Side-chain substitutions in a minibinder against the phosphocarrier protein HPr

The binder covered a patch of HPr, the phosphocarrier protein of the bacterial phosphotransferase system, made of largely nonpolar helical surface, a short loop and an adjoining strand bearing acidic residues. All structures and effects on binding described here were computed, not measured.

Target sequence: MTEKVIVVKNRAGIHARPAAMIVQTAGRYDSRIFFKKDHEEINAKSIMGVITLGAAYNTEITISADGEDEEDAVNAIARLFETRFEEE

Starting binder sequence, 90 residues: SNYKFKNLSKREERIARRLMDQSSERLDKLVELYNDEKEFKKAADRLFELAMDYIKVNYGSEDLMDNFRENFEELKKEKIAKFRAKIAAQ

Predicted structure:
Amino acid sequence: MTEKVIVVKNRAGIHARPAAMIVQTAGRYDSRIFFKKDHEEINAKSIMGVITLGAAYNTEITISADGEDEEDAVNAIARLFETRFEEE
Amino acid sequence: SNYKFKNLSKREERIARRLMDQSSERLDKLVELYNDEKEFKKAADRLFELAMDYIKVNYGSEDLMDNFRENFEELKKEKIAKFRAKIAAQ
Repeated sequence: MTEKVIVVKNRAGIHARPAAMIVQTAGRYDSRIFFKKDHEEINAKSIMGVITLGAAYNTEITISADGEDEEDAVNAIARLFETRFEEE
Repeated sequence: SNYKFKNLSKREERIARRLMDQSSERLDKLVELYNDEKEFKKAADRLFELAMDYIKVNYGSEDLMDNFRENFEELKKEKIAKFRAKIAAQ
């Protein structure tokens, strides 16, 4: 299992477009991928889960993946956050 | 799955069915997370609003939106009943 703490750095937070990008990226990997926020786990491959993250600017989220490609999966999702979903 | 879709292409039906299946799964988690019916209903309504925005932004299809709305309304009634059964069994 691989875990990483990531921070929302795009000003608009996780709205429909970032959510779609997350789900598309997560779907490329075989690992089980989850976000952890507060005491809830959210399946990163489910758009209905991810759109409920409600994560605003500067929110910390833990991403975890478990599988053969878990490191690549975590790194790919973290890169979306690091590049601010190509938004300001 | 008992969803009724109208005026959708086969591709649109696949999208709508996936969205409904994921909605059912998420609502089941909300049933487990909440112990207050009013708070559960607020969370379900919030999920609906977020899902409709997602459909609008990512597909721009009024037919998908209409179909999702109608089927989500029935799904929500089903999950409220499930929520009440959980509370009654505690």

In the starting model, binder residues L19, Q22, R26, L47, A51 and F68, drawn from three helices, surrounded target M48. Each round made substitutions in the current lead, the best design up to that point, beginning with the starting binder. Substitutions always refer to the binder.

1. Q22R/Y54L was predicted to bind far more weakly than the starting design and was set aside. Binder Q22 had rested against target S46 and M48 and hydrogen-bonded to the backbone of I47, while binder Y54 had covered target A16 and I47. The variant could not be placed reliably on HPr, so its contacts are unknown. Arginine may have been too long to keep the hydrogen bond, or leucine too small to replace the aromatic ring.

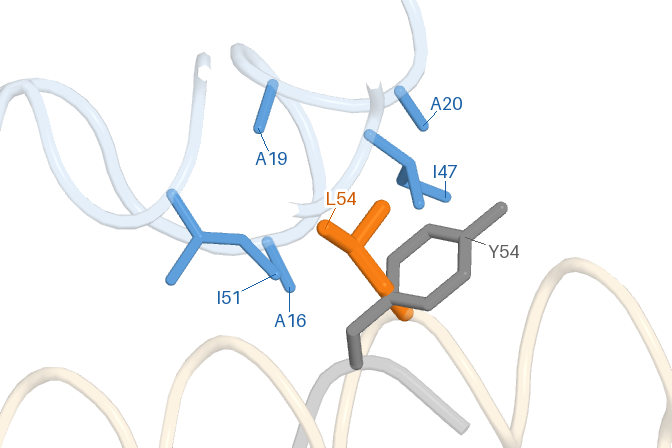
Y54L is shown with the old side chain in gray, the new one in orange, and target residues including A16, A20 and I47 in blue. These views use one predicted model apiece and draw its polar contacts as dashes; the description keeps to bonds found in a majority of the models.

2. With R26Y/L50Y, the design was predicted to bind much more weakly, and the current lead stood. Binder R26, on helix 1, had formed a salt bridge with target E40, hydrogen-bonded to T52 and leaned on M48. Binder L50, on helix 2, had lain against target I51 and T52. No dependable complex emerged. Tyrosine cannot supply arginine's positive charge, and a ring at position 50 might also have crowded the target helix.

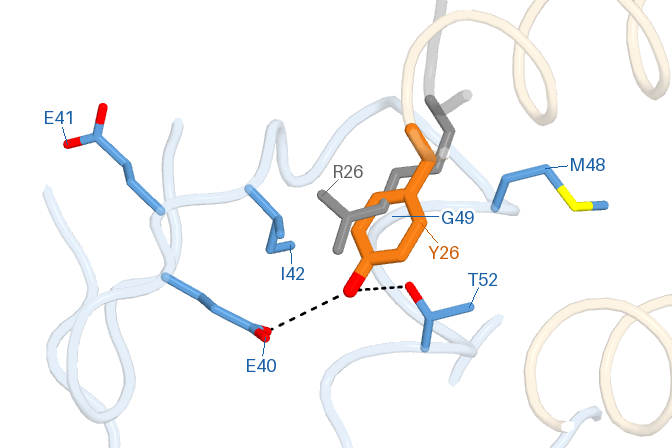
R26Y is shown beside target E40, M48 and T52.

3. L19M/S23A/R26L/L50I was also predicted to bind far more weakly and was dropped. In the current lead, binder L19 contacted target M48, binder S23 only grazed it, and binder L50 met target I51 and T52. The variant's position on HPr was uncertain. R26L was the least conservative change, since leucine can form neither the salt bridge to target E40 nor the hydrogen bond to T52, but the other substitutions may have contributed.

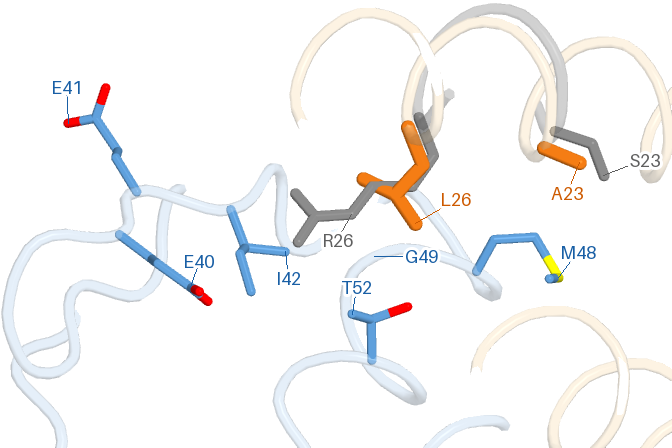
R26L and S23A appear with target E40, M48 and T52.

4. The pair R26G/D53Q gave a design predicted to bind much more weakly, which was not kept. Binder D53 had made only marginal contact with target A16, whereas glycine removed the whole side chain that had reached target E40, M48 and T52. Glycine also tends to destabilize helices. Position 26 was thus the likelier cause, although there was no trustworthy model of the variant to inspect.

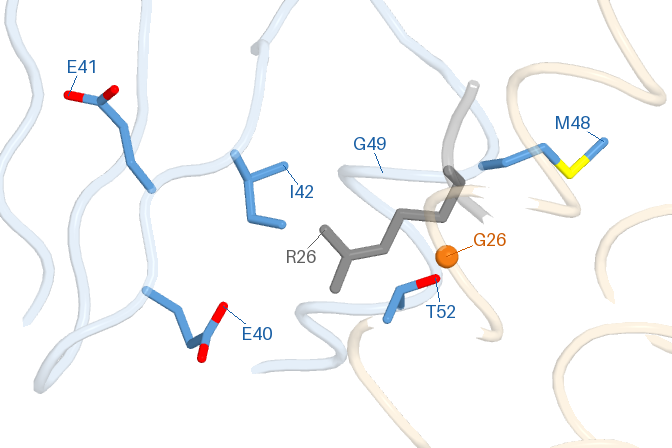
R26G is drawn near target E40, I42, M48 and T52.

5. A51E/D53S/Y54A/N58R was predicted to bind far more weakly, leaving the current lead unchanged. Along binder helix 2, A51 had sat against target M48 and Y54 against target A16 and I47, while D53 and N58 lay at the fringe of the interface. The variant had no well-defined binding mode. Plausibly, glutamate brought a charge into nonpolar surroundings and alanine left the surface beneath the tyrosine uncovered, but these effects could not be separated.

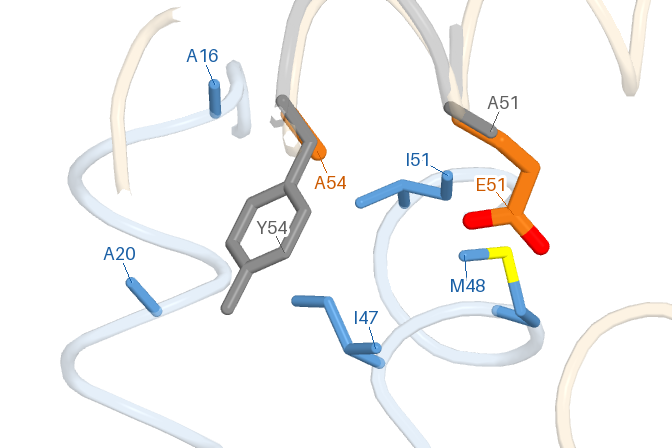
Y54A and A51E, overlaid on the earlier design's pose, are shown with target A16, I47 and M48.

6. L33K/A51S was predicted to bind about as tightly as the current lead and was not carried forward. Binder L33 had rested against target E40, and lysine formed a salt bridge there instead. Serine kept alanine's contact with target M48, and binder L47 gained one with target T52. An exposed salt bridge often does little more than repay the cost of drawing its charges out of water, which may explain the lack of benefit.

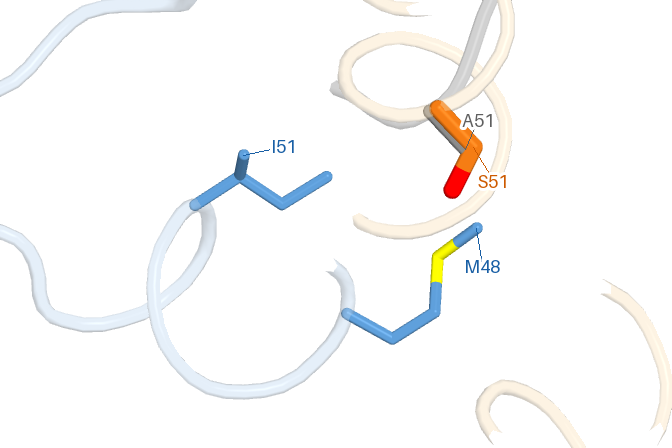
A51S is shown next to target M48 and I51.

7. After R26G/D53Y/V57R/F68D, the binder was predicted to bind much more weakly, and the variant was discarded. Besides deleting the arginine that paired with target E40, this set put charges in place of nonpolar contacts: binder V57 had met target A16, and binder F68, on helix 3, had met target M48. Any of these losses could have mattered, and the modelled complex was too uncertain to distinguish them.

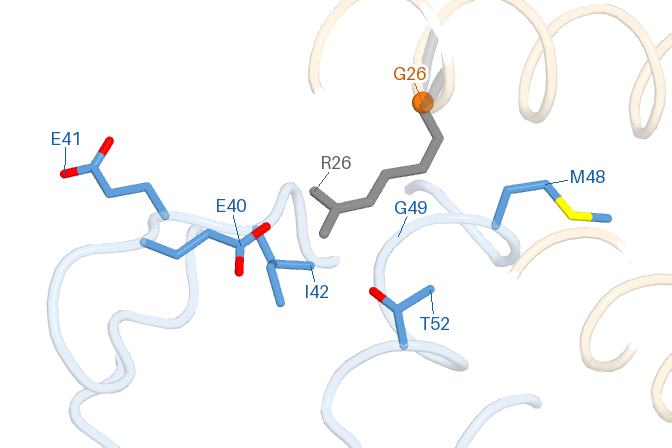
R26G, superimposed on the earlier design's pose, appears with target E40, M48 and T52.

8. With the single substitution L47M, the design was predicted to bind more tightly and became the current lead. Leucine, on helix 2, had contacted target M48, whereas methionine reached both M48 and T52. Binder R26 gained a hydrogen bond to the backbone of target T52, although binder L19 and F68 lost their contacts with target M48. The longer, unbranched side chain probably followed the target helix more closely while keeping the site nonpolar.

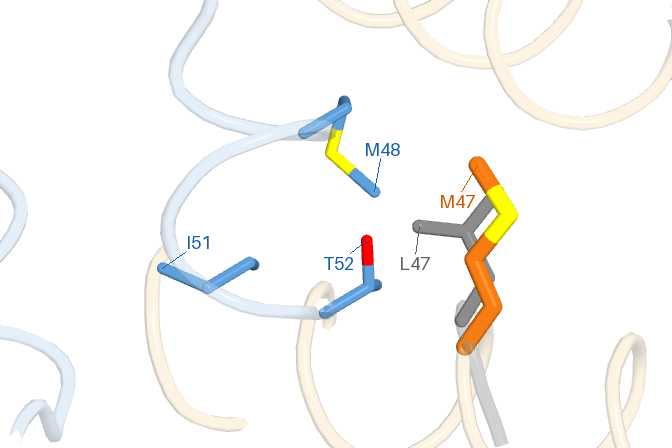
L47M is drawn with target M48, I51 and T52.

9. Q22M was predicted to bind more weakly than the new lead and was not retained. Methionine still lay against target S46 and M48, but glutamine's hydrogen bond to the backbone of target I47 disappeared. Added packing of binder L19, R26 and F68 against target M48 did not compensate. Backbone groups at the start of a helix often need a polar partner, and this isolated change suggested that the glutamine amide served that role.

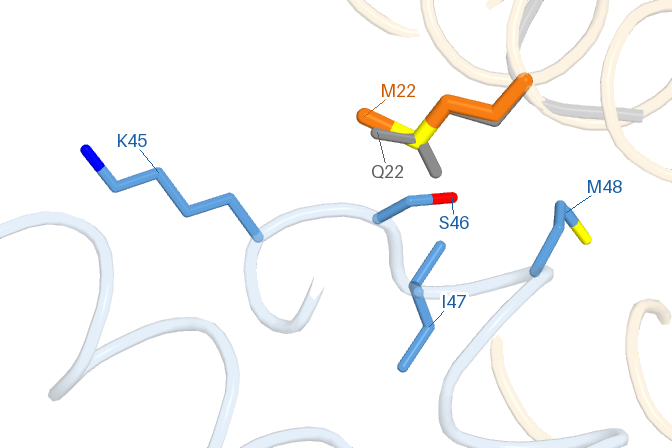
Q22M is shown beside target S46, I47 and M48.

10. The variant L50P/N58M was predicted to bind more tightly and took over as the current lead. Asparagine had only brushed target A16 and A20, whereas methionine settled against A20. Proline kept leucine's contact with target I51 but gave up T52. Elsewhere, binder L19 regained target M48, binder R26 met target I42, and binder M47 lost target M48. Because proline usually strains a helix, the nonpolar match at position 58 is an appealing explanation, but neither substitution was tested alone.

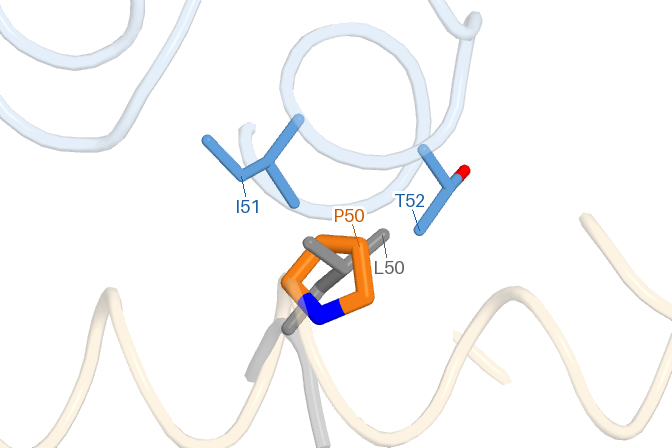
L50P appears next to target I51 and T52.

11. Q22L/S23F was predicted to bind far more weakly, so the current lead stayed. By this stage binder Q22 hydrogen-bonded to the backbone of both target I47 and M48, which a leucine side chain cannot do. Phenylalanine put a rigid ring where binder S23 had scarcely reached target M48. With no reliable structure for the variant, lost hydrogen bonding and crowding both remained possible causes.

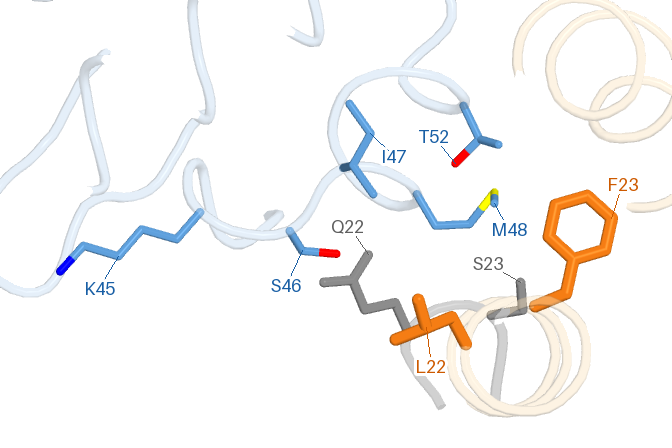
Q22L and S23F are shown with target S46, I47, M48 and T52.

12. S23D alone produced a design predicted to bind much more weakly, and it was rejected. Serine's slight contact with target M48 does not account for so large an effect, and the variant's own contacts could not be established. One inference is that aspartate would have had to bury a negative charge beside the nonpolar methionine. A position that contributes little contact can still restrict which side chains fit.

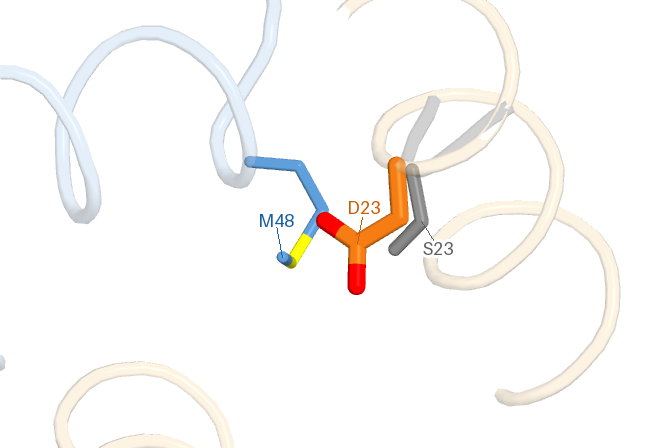
S23D, placed on the earlier design's pose, is drawn beside target M48.

13. R18M left predicted binding essentially unchanged and was not adopted. Binder R18, on helix 1, had made no persistent contact with HPr, and methionine only skimmed target I47. The position probably lay too far toward the rim for this exchange to matter.

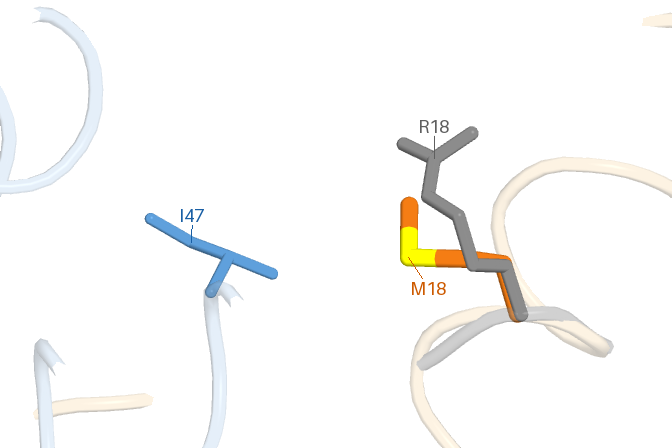
R18M is shown near target I47.

14. With R26P/D53M, the binder was predicted to bind far more weakly, and the current lead was kept. Arginine had paired with target E40, lain against I42 and hydrogen-bonded to both the side chain and backbone of T52, while binder D53 hardly met target A16. The variant gave no credible complex. Proline lacks arginine's polar groups and might also have distorted helix 1.

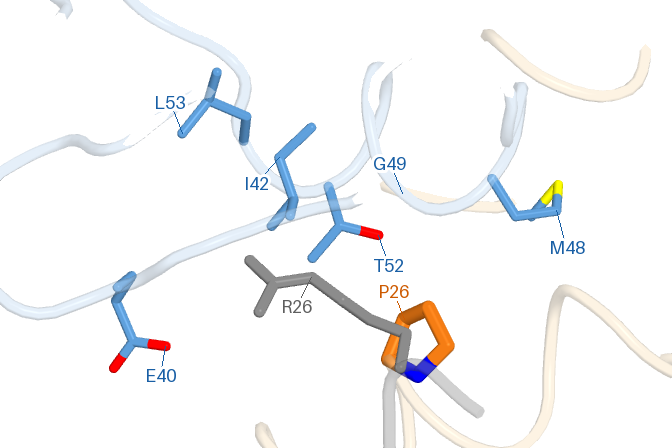
R26P appears with target E40, I42 and T52.

15. K29Q/L30Y/P50L/A51G was predicted to bind more tightly and became the current lead. Lysine had only grazed target E41, but glutamine hydrogen-bonded to its backbone. Restoring leucine at position 50 recovered contact with target T52 alongside I51, and binder M47 regained target M48. Binder Y30, like the leucine before it, stayed peripheral near target E40, and binder G51 traded alanine's packing on target M48 for faint contact with M48 and I51. The new hydrogen bond and fuller packing along helix 2 probably helped, though the gain belongs to the whole set.

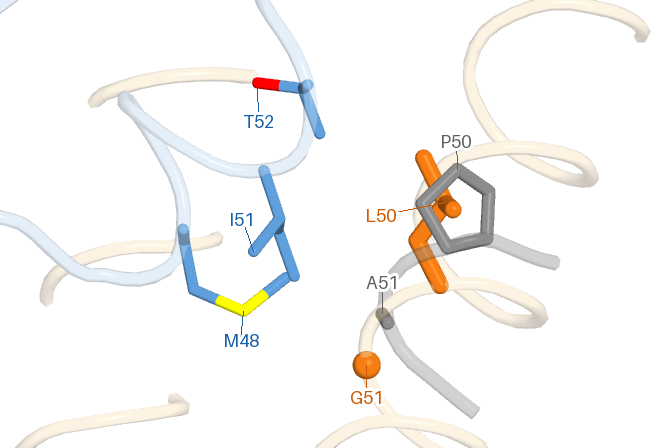
P50L and A51G are drawn with target M48, I51 and T52.

16. Q22D/S23M was predicted to bind more weakly and was set aside. Aspartate kept glutamine's contacts with target S46 and M48 and its hydrogen bond to the I47 backbone, but lost the bond to the M48 backbone, perhaps because it is shorter. Methionine lay against target M48 more fully than serine had. However, binder L19 lost that same residue, and binder R26 lost its bond to the backbone of target T52. The added packing apparently did not offset these losses.

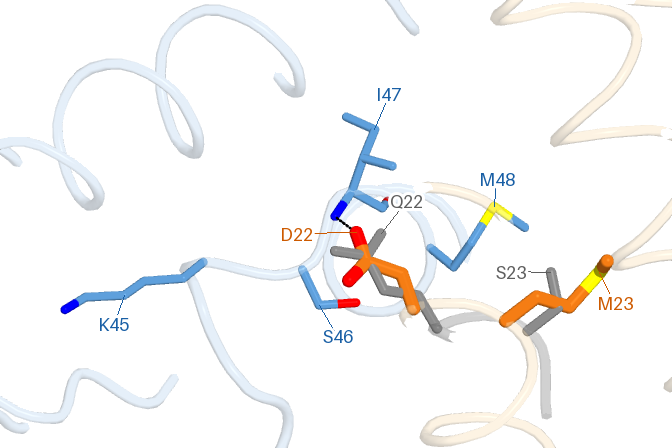
Q22D and S23M are shown beside target S46, I47 and M48.

The best design was the lead from round 15. It differed from the start by K29Q/L30Y/L47M/A51G/N58M and was predicted to bind far more tightly, with a confidently modelled interface.

Final binder sequence: SNYKFKNLSKREERIARRLMDQSSERLDQYVELYNDEKEFKKAADRMFELGMDYIKVMYGSEDLMDNFRENFEELKKEKIAKFRAKIAAQ

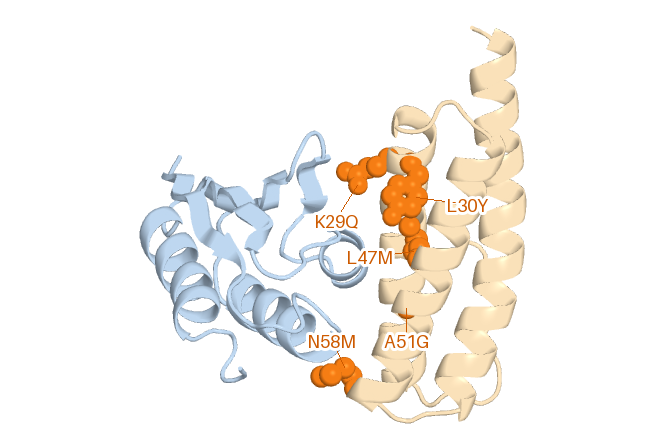
The whole final complex is shown with the target in pale blue, the binder in pale orange, and side chains that differ from the start as orange spheres.

The predictions favor a binder that surrounds target M48 with nonpolar side chains and secures the edges with polar ones. On binder helix 1, they favor glutamine at 22 for the backbone of target I47 and M48, and arginine at 26 for target E40, I42 and T52. Every variant lacking that arginine fared far worse, although each carried other substitutions too. In the best design, binder Q29 also hydrogen-bonded to the backbone of target E41, while binder L19 and L33 rested on target M48 and E40, respectively.

On binder helix 2, the predictions favor a hydrophobic face: methionine at 47 for target M48 and T52, the only gain traced to a single substitution, with L50 over target I51 and T52, Y54 over target A16 and I47, V57 on target A16 and M58 on target A20. Small, uncharged residues appear to suit binder positions 23 and 51. The changes to avoid are replacing binder Q22 or R26, placing an acidic side chain beside target M48 and, on evidence from combined substitutions only, shrinking binder Y54.